Q: The target is a BrnT family toxin from Coriobacteriia, with this sequence: MRILWDKDKARVNEEKRGVTFEEAAEVLAGSCIAFASNANGEKRFRAVARIRGEYLTVIYADRHGTRRIISARHSSPKERQMYERYNDQRA

The starting binder is this nanobody: EVQLVESGGGLVQPGGSLTLSCAASGFTFSYVSMAWYRQAPGKKRELVAYIFSASNIEYMKSVKGRFTISRDNAKNSVYLQMNSLRAEDTAVYYCAAIGFDRASLYWGQGTLVTVSS

The two are predicted to dock like this:
Amino acid sequence: MRILWDKDKARVNEEKRGVTFEEAAEVLAGSCIAFASNANGEKRFRAVARIRGEYLTVIYADRHGTRRIISARHSSPKERQMYERYNDQRA
Amino acid sequence: EVQLVESGGGLVQPGGSLTLSCAASGFTFSYVSMAWYRQAPGKKRELVAYIFSASNIEYMKSVKGRFTISRDNAKNSVYLQMNSLRAEDTAVYYCAAIGFDRASLYWGQGTLVTVSS
């Protein structure tokens, strides 16, 4: 799996949200829960995972096995709760 | 109304194979992650396999290499192919739908798999 991003978007995202696209790439490369949504012109995907005690949400596009990170943020309470329900039963 | 209906459970010998199916309705199937869980008598329900897409699949360690999860978005169905079955695989197997935008976690009624001689 290949993961790419725009360097200017990564800088802005870190300044605004405190999450690096390197951390977002860790989410996409590891265990995560994902779903799709429709955005004008391009399918978008959301992935949620826990990295070193932090819950992160990554918005990405996926074209032919290449994933482009669009944004990343700390997860909402609802996203954390759903991830924990999923993960609680991964023994 | 959201419905998840499992089928395909039954009695099978150790080393045998079985395919579980789950038919889903009442939501946009392709937008959500699907999973199989199982619960053996006296044990906690545990995740067996998870799928969002062909490139986003997870398995519990004890079933990796023996079980295969798949989905058919055109048929609104998720499957669990179980090979090389062992006695410890005996459980009720549950289909689950996992969605973030709706904060919804849905369960089927379960299908019993018994592995014994």
């Amino acid at each position: 799996m290949r993961i790419l991003w725009d360097k200017d978007k990564a800088r802005v995202n870190e300044e605004k949200r405190g999450v690096t696209f390197e951390e977002a790439a860790e989410v996409l490369a590891g265990s995560c829960i994902a779903f799709a949504s429709n955005a004008n012109g391009e399918k978008r995907f959301r992935a949620v995972a826990r990295i070193r005690g932090e819950y992160l949400t990554v918005i990405y596009a996926d074209r032919h096995g290449t994933r482009r990170i669009i944004s990343a943020r700390h997860s909402s309470p609802k996203e954390r709760q759903m991830y924990e329900r999923y993960n609680d039963q991964r023994a | 109304e959201v419905q998840l209906v499992e089928s395909g459970g039954g009695l099978v010998q150790p080393g045998g194979s079985l395919t579980l199916s789950c038919a889903a309705s009442g939501f946009t199937f392709s937008y959500v992650s699907m999973a199989w869980y199982r619960q053996a008598p006296g044990k906690k329900r545990e995740l067996v396999a998870y799928i969002f897409s062909a490139s986003n699949i997870e398995y519990m360690k004890s079933v990796k290499g023996r079980f295969t999860i798949s989905r058919d978005n055109a048929k609104n169905s998720v499957y669990l192919q179980m090979n090389s079955l062992r006695a410890e695989d005996t459980a009720v197997y549950y289909c689950a739908a996992i969605g973030f935008d709706r904060a919804s976690l849905y369960w089927g009624q379960g299908t019993l798999v018994t592995v014994s001689s």

A: All structures and binding effects here are computed predictions, not measurements.

Q: Numbering each chain sequentially, take binder Ser33 in CDR1, the first binding loop. Could Ser33 to Pro boost binding?

A: The starting design has no reliable pose, so the serine's contacts are unknown. The mutation is predicted to reduce binding. The mutant cannot be placed reliably either, leaving no contacts to explain the drop. The start remains the incumbent, meaning the best design so far.

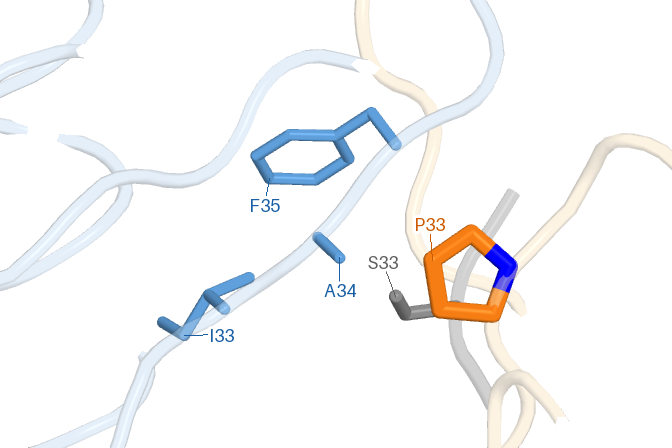
Binder Ser33 to Pro near target Ile33, Ala34 and Phe35, with the old side chain gray, the new one orange and target residues blue. Only one of the repeated predictions is pictured each time, with dashes for its possible hydrogen bonds; the description keeps to bonds found in a majority of the models.

Q: Is the Asp101 to Leu mutant, in the binder's CDR3, a stronger binder?

A: The aspartate has no trustworthy contacts to compare against, and the mutant is predicted to be weaker. Its pose is also uncertain, so the cause is unclear. Asp101 stays.

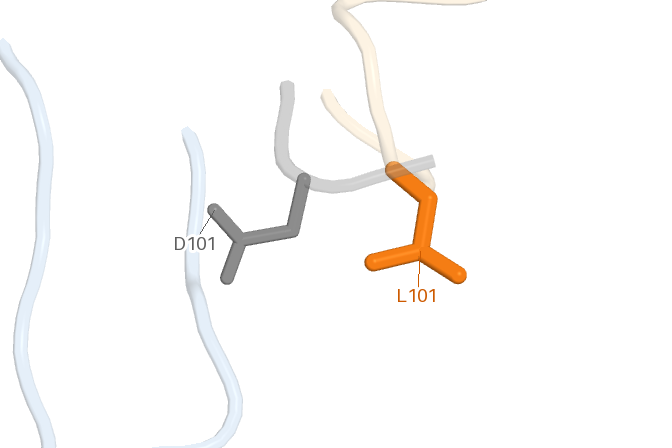
Binder Asp101 to Leu, with the old binder laid onto the new pose and no target residue near enough to draw.

Q: Were the binder to carry Tyr31 to Leu in CDR1, how would it fare against the incumbent?

A: The tyrosine's partners are likewise unresolved, and the mutant is expected to fare worse. It has no dependable pose to suggest why, and Tyr31 is kept.

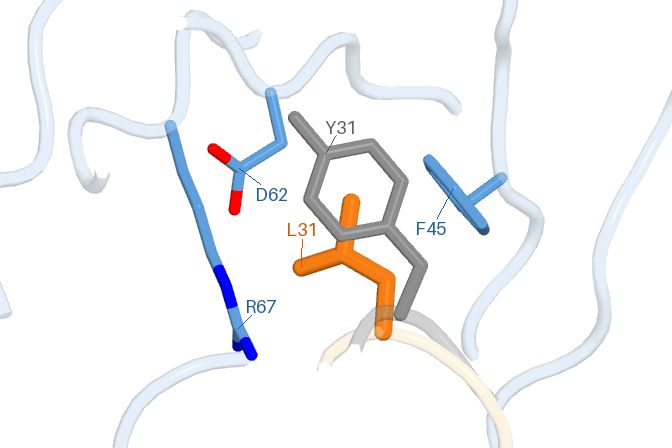
Binder Tyr31 to Leu near target Phe45, Asp62 and Arg67, with the old binder laid onto the new pose.

Q: What is the expected affinity change for Leu105 to Phe, at a CDR3 position whose contacts are also undefined?

A: A predicted increase, and this mutant becomes the incumbent. The binder now has a credible pose, with Phe105 against the target's helical residues Met82, Arg85 and Tyr86. The broader aromatic side chain probably covers that patch better than leucine and helps anchor the loop.

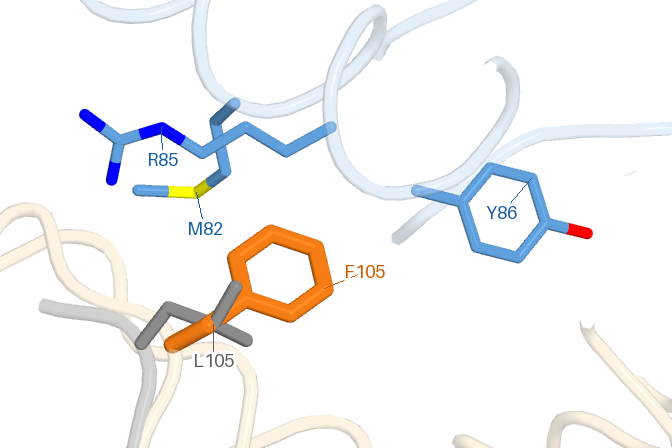
Binder Leu105 to Phe with target Met82, Arg85 and Tyr86.

Q: In that pose, binder Tyr31 rests on target Ala36, Ser37 and Lys43, hydrogen-bonds to Asn38, and pairs backbone to backbone with Ala36. Could Tyr31 to Glu improve binding?

A: No, it is predicted to reduce binding sharply, and the pose becomes uncertain. Glutamate could in principle make the same backbone bond, so the loss suggests that the tyrosine side chain itself matters.

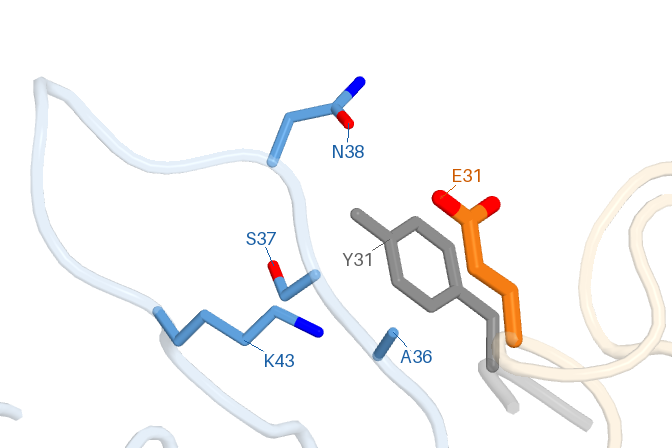
Binder Tyr31 to Glu with target Ala36, Ser37, Asn38 and Lys43.

Q: Gly99 in CDR3 only grazes target Phe35 and Met82. Is the Gly99 to Arg mutant a stronger binder?

A: Yes, it is predicted to be stronger, and Arg99 joins Phe105 in the incumbent. The arginine itself merely brushes target Met82, but its neighbors rearrange. Binder Phe100 leaves target Arg46 and gains Ile33, Val48 and Met82, while binder Ile98 loses target Phe35 and Met82. The benefit seems indirect: replacing a flexible glycine may favor a loop shape that seats Phe100 among nonpolar residues.

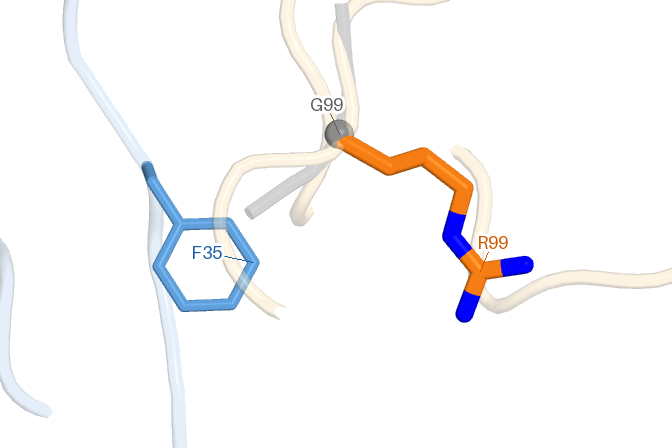
Binder Gly99 to Arg with target Phe35.

Q: Tyr50 in CDR2 lies against target Ile33 and Tyr86 and hydrogen-bonds to the backbone of Ala34. How would Tyr50 to Trp fare against the incumbent?

A: It is expected to fare far worse, with no convincing pose left. Tryptophan is bulkier and cannot put a hydrogen-bonding group where the tyrosine hydroxyl sits, and either difference could spoil the fit.

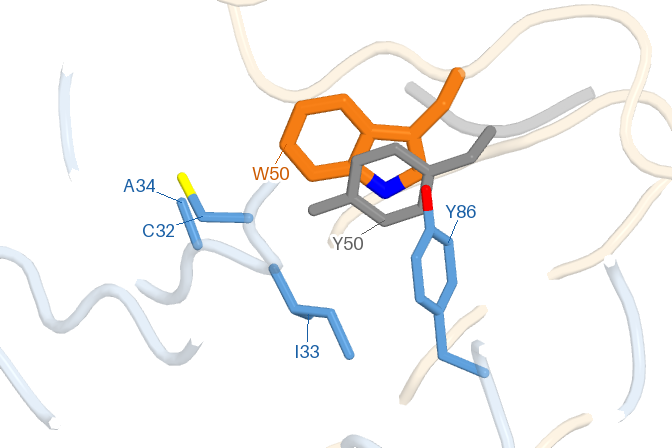
Binder Tyr50 to Trp with target Cys32, Ile33, Ala34 and Tyr86.

Q: Starting from those same contacts, what affinity change is expected for binder Tyr50 to Phe?

A: A large predicted decrease. The ring still meets target Ile33 and Tyr86, but the bond to Ala34 is gone. Since phenylalanine lacks only the hydroxyl, that bond looks important. Covering a backbone polar group without giving it a partner is generally costly.

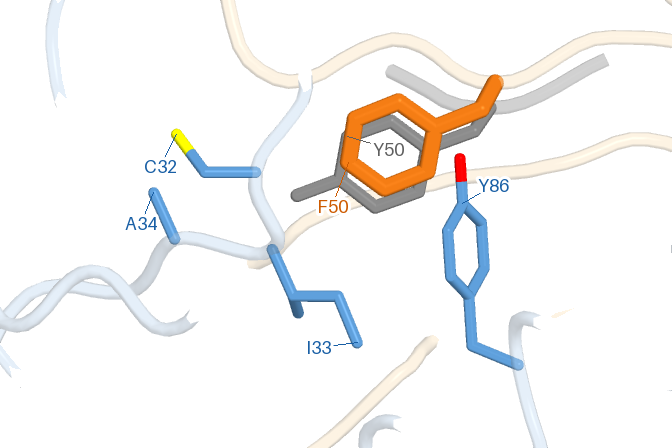
Binder Tyr50 to Phe with target Cys32, Ile33, Ala34 and Tyr86.

Q: Asn56 in CDR2 makes only glancing contact with target Cys32 and Ala34. Could Asn56 to Leu strengthen binding?

A: No, it is computed to weaken binding, even though leucine does settle against target Cys32. The contacts don't explain the loss, though a polar residue may simply suit this lightly engaged position better. Asn56 stays.

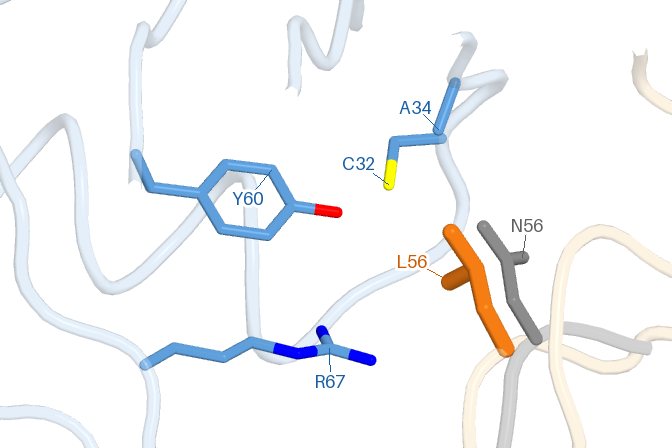
Binder Asn56 to Leu with target Cys32, Ala34, Tyr60 and Arg67.

Q: Phe100 in CDR3 nestles among target Ile33, Phe35, Val48, Glu79 and Met82. Does the Phe100 to Asn mutant bind more tightly?

A: No, it is modelled as much weaker and can no longer be placed with confidence. A small polar amide is probably a poor filler for this mostly hydrophobic pocket between the target's strands and helix.

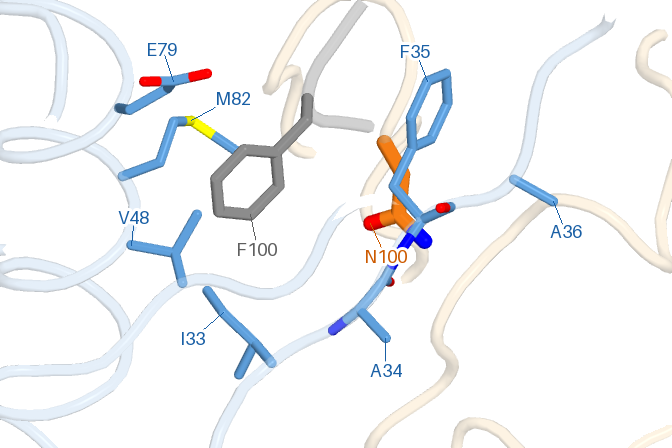
Binder Phe100 to Asn, laid onto the earlier pose, with target Ile33, Phe35, Val48, Glu79 and Met82.

Q: Binder Tyr31 now lies along target Ala36, Ser37, Asn38 and Lys43, keeping both its hydrogen bonds. How would a binder carrying Tyr31 to Ile compare?

A: It is predicted to do far worse than the incumbent, and it lacks a reliable pose. Leucine, glutamate and isoleucine all fall short here, which suggests that neither hydrophobicity nor polarity alone replaces a flat ring with a polar tip.

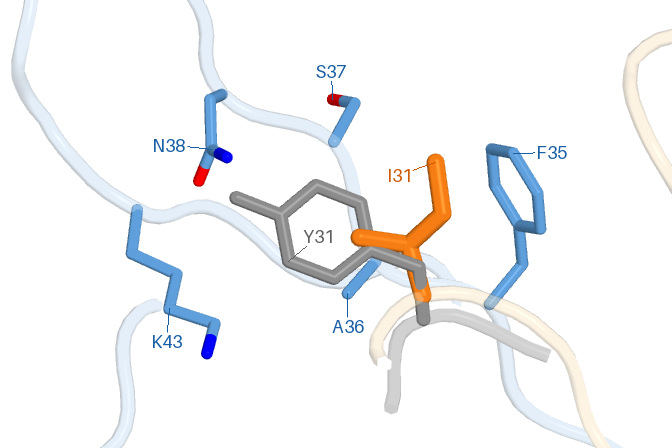
Binder Tyr31 to Ile with target Phe35, Ala36, Ser37, Asn38 and Lys43.

Q: Ala103 in CDR3 sits against target Lys78. What is the expected effect of Ala103 to Gly on affinity?

A: A computed decrease. Glycine gives up that contact and only skims target Met82. Binder Phe100 slips from target Ile33 and Val48 back to Arg46, binder Ile98 regains target Phe35, and framework Met60 loses target Ala91. This partly undoes the rearrangement seen with Arg99, again hinting that glycine leaves the loop too flexible.

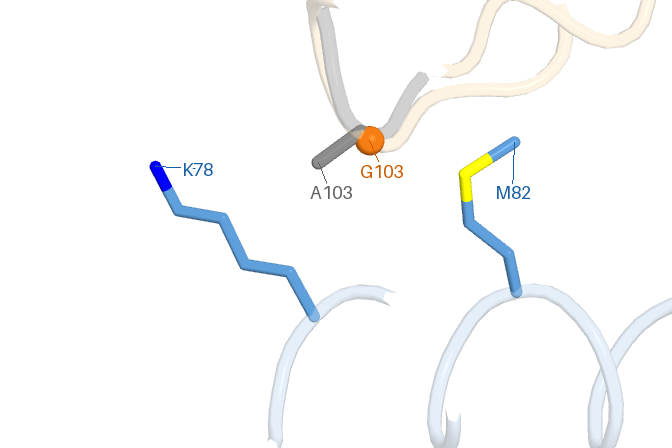
Binder Ala103 to Gly with target Lys78 and Met82.

Q: Phe52 in CDR2 covers target Ala34, Phe35 and Phe45. Could Phe52 to Ala boost binding?

A: No, it is expected to reduce binding greatly, and no dependable pose remains. A methyl group presumably cannot reach across the hydrophobic strand surface that the ring covers.

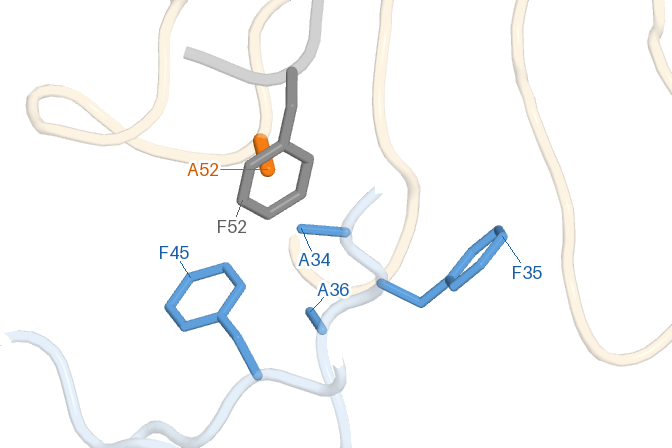
Binder Phe52 to Ala with target Ala34, Phe35, Ala36 and Phe45.

Q: In the incumbent, Asp101 leans on target Phe35. Is the Asp101 to Ser mutant stronger?

A: No, it is predicted to be far weaker. A backbone hydrogen bond forms with target Lys78, and binder Ile98 and Phe100 pick up target Phe35 and Arg46, respectively. But binder Tyr31 loses its packing against target Ser37, Asn38 and Lys43. With leucine also unfavorable earlier, aspartate may help hold the loops in a productive arrangement.

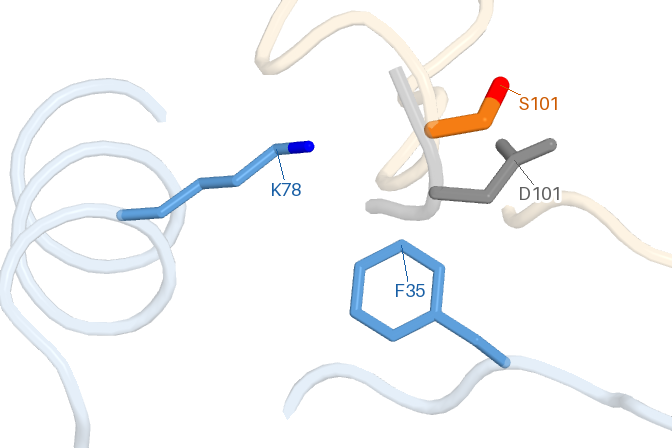
Binder Asp101 to Ser with target Phe35 and Lys78.

Q: Binder Tyr50 still contacts target Ile33 and Tyr86 and bonds to the Ala34 backbone. How would Tyr50 to Leu fare?

A: It is modelled as far worse than the incumbent, with its placement uncertain. Leucine offers neither ring nor hydroxyl. Together with tryptophan and phenylalanine, it points to a need for tyrosine's particular combination of shape and hydrogen bonding.

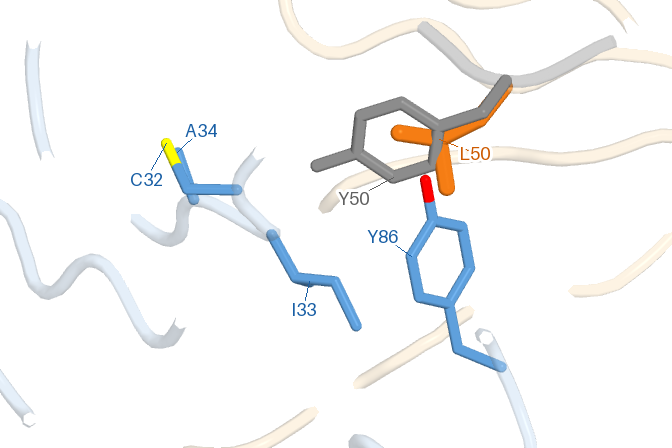
Binder Tyr50 to Leu with target Cys32, Ile33, Ala34 and Tyr86.

Q: Binder Ser33 now hydrogen-bonds to the backbone of target Ala34. What is the expected affinity change for Ser33 to Pro in this background?

A: A large predicted increase, making this mutant the incumbent. Proline trades the hydrogen bond for packing against target Ile33, Ala34 and Phe35, and binder Asn56 gains a hydrogen bond to the backbone of target Cys32. The rigid, nonpolar ring probably fits this strand well. The same mutation is unfavorable in the starting design, so its benefit appears to depend on Phe105, Arg99 or both establishing the pose.

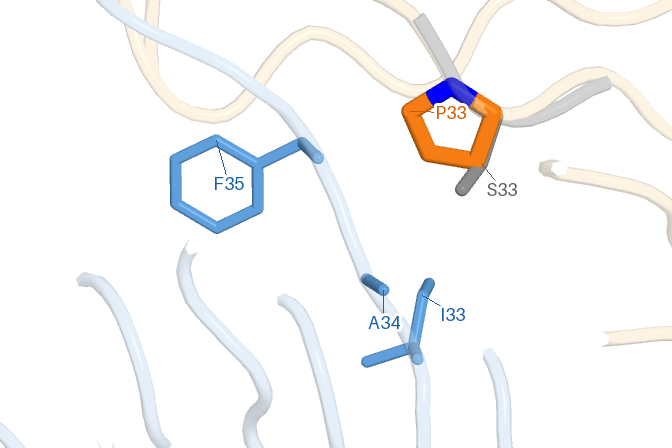
Binder Ser33 to Pro with target Ile33, Ala34 and Phe35.

Q: Binder Phe100 remains among target Ile33, Phe35, Val48, Glu79 and Met82. Could Phe100 to Glu improve binding?

A: No, it is predicted to reduce binding severely, and the pose is no longer trustworthy. As with asparagine, the probable cause is a polar group in a hydrophobic pocket, perhaps compounded here by repulsion from target Glu79.

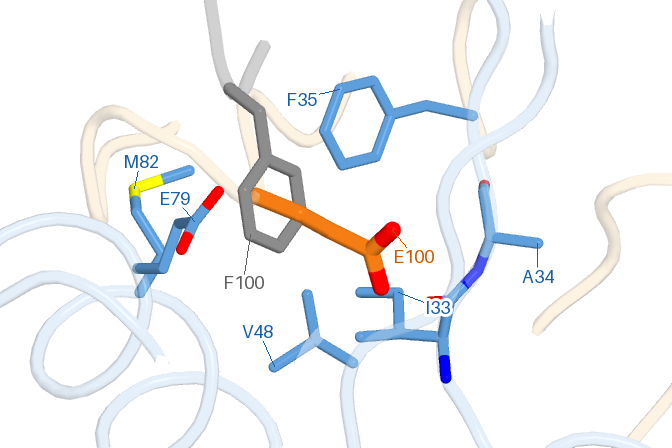
Binder Phe100 to Glu, laid onto the earlier pose, with target Ile33, Phe35, Val48, Glu79 and Met82.

Q: Which design comes out best overall?

A: The one combining Ser33 to Pro, Gly99 to Arg and Leu105 to Phe. It has a confidently modelled interface and is predicted to bind far better than the start.

Its sequence is: EVQLVESGGGLVQPGGSLTLSCAASGFTFSYVPMAWYRQAPGKKRELVAYIFSASNIEYMKSVKGRFTISRDNAKNSVYLQMNSLRAEDTAVYYCAAIRFDRASFYWGQGTLVTVSS

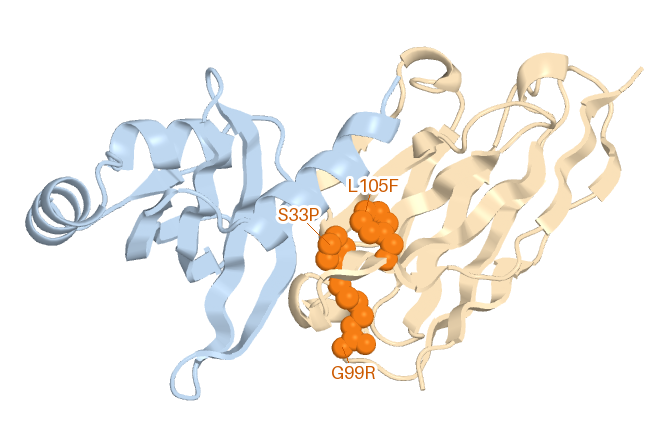
The whole final complex, with the target pale blue, the binder pale orange and side chains that differ from the start as orange spheres.

Q: What does this target want from a binder?

A: The predictions favor rings over its hydrophobic strands and adjoining helix. On the binder, that means Phe100 in the pocket between them, Phe105 on the helix, and Phe52 and, once CDR3 supports the pose, Pro33 on the strands. They favor tyrosine at binder positions 31 and 50, combining packing with hydrogen bonds to target Asn38 and the Ala34 backbone, respectively.

Binder Arg99, Asp101 and Ala103 seem to help largely by shaping the loops, and polar Asn56 is preferred to leucine. The model also shows a salt bridge from binder Glu58 to target Arg90 and framework contacts around target Gln89, though no mutant tests them directly.

The predictions argue against shrinking the key aromatics, replacing Tyr50 even with another aromatic, making position 100 polar, or having glycine at 99 or 103. They also disfavor gaining one local contact at the cost of packing elsewhere in the interface.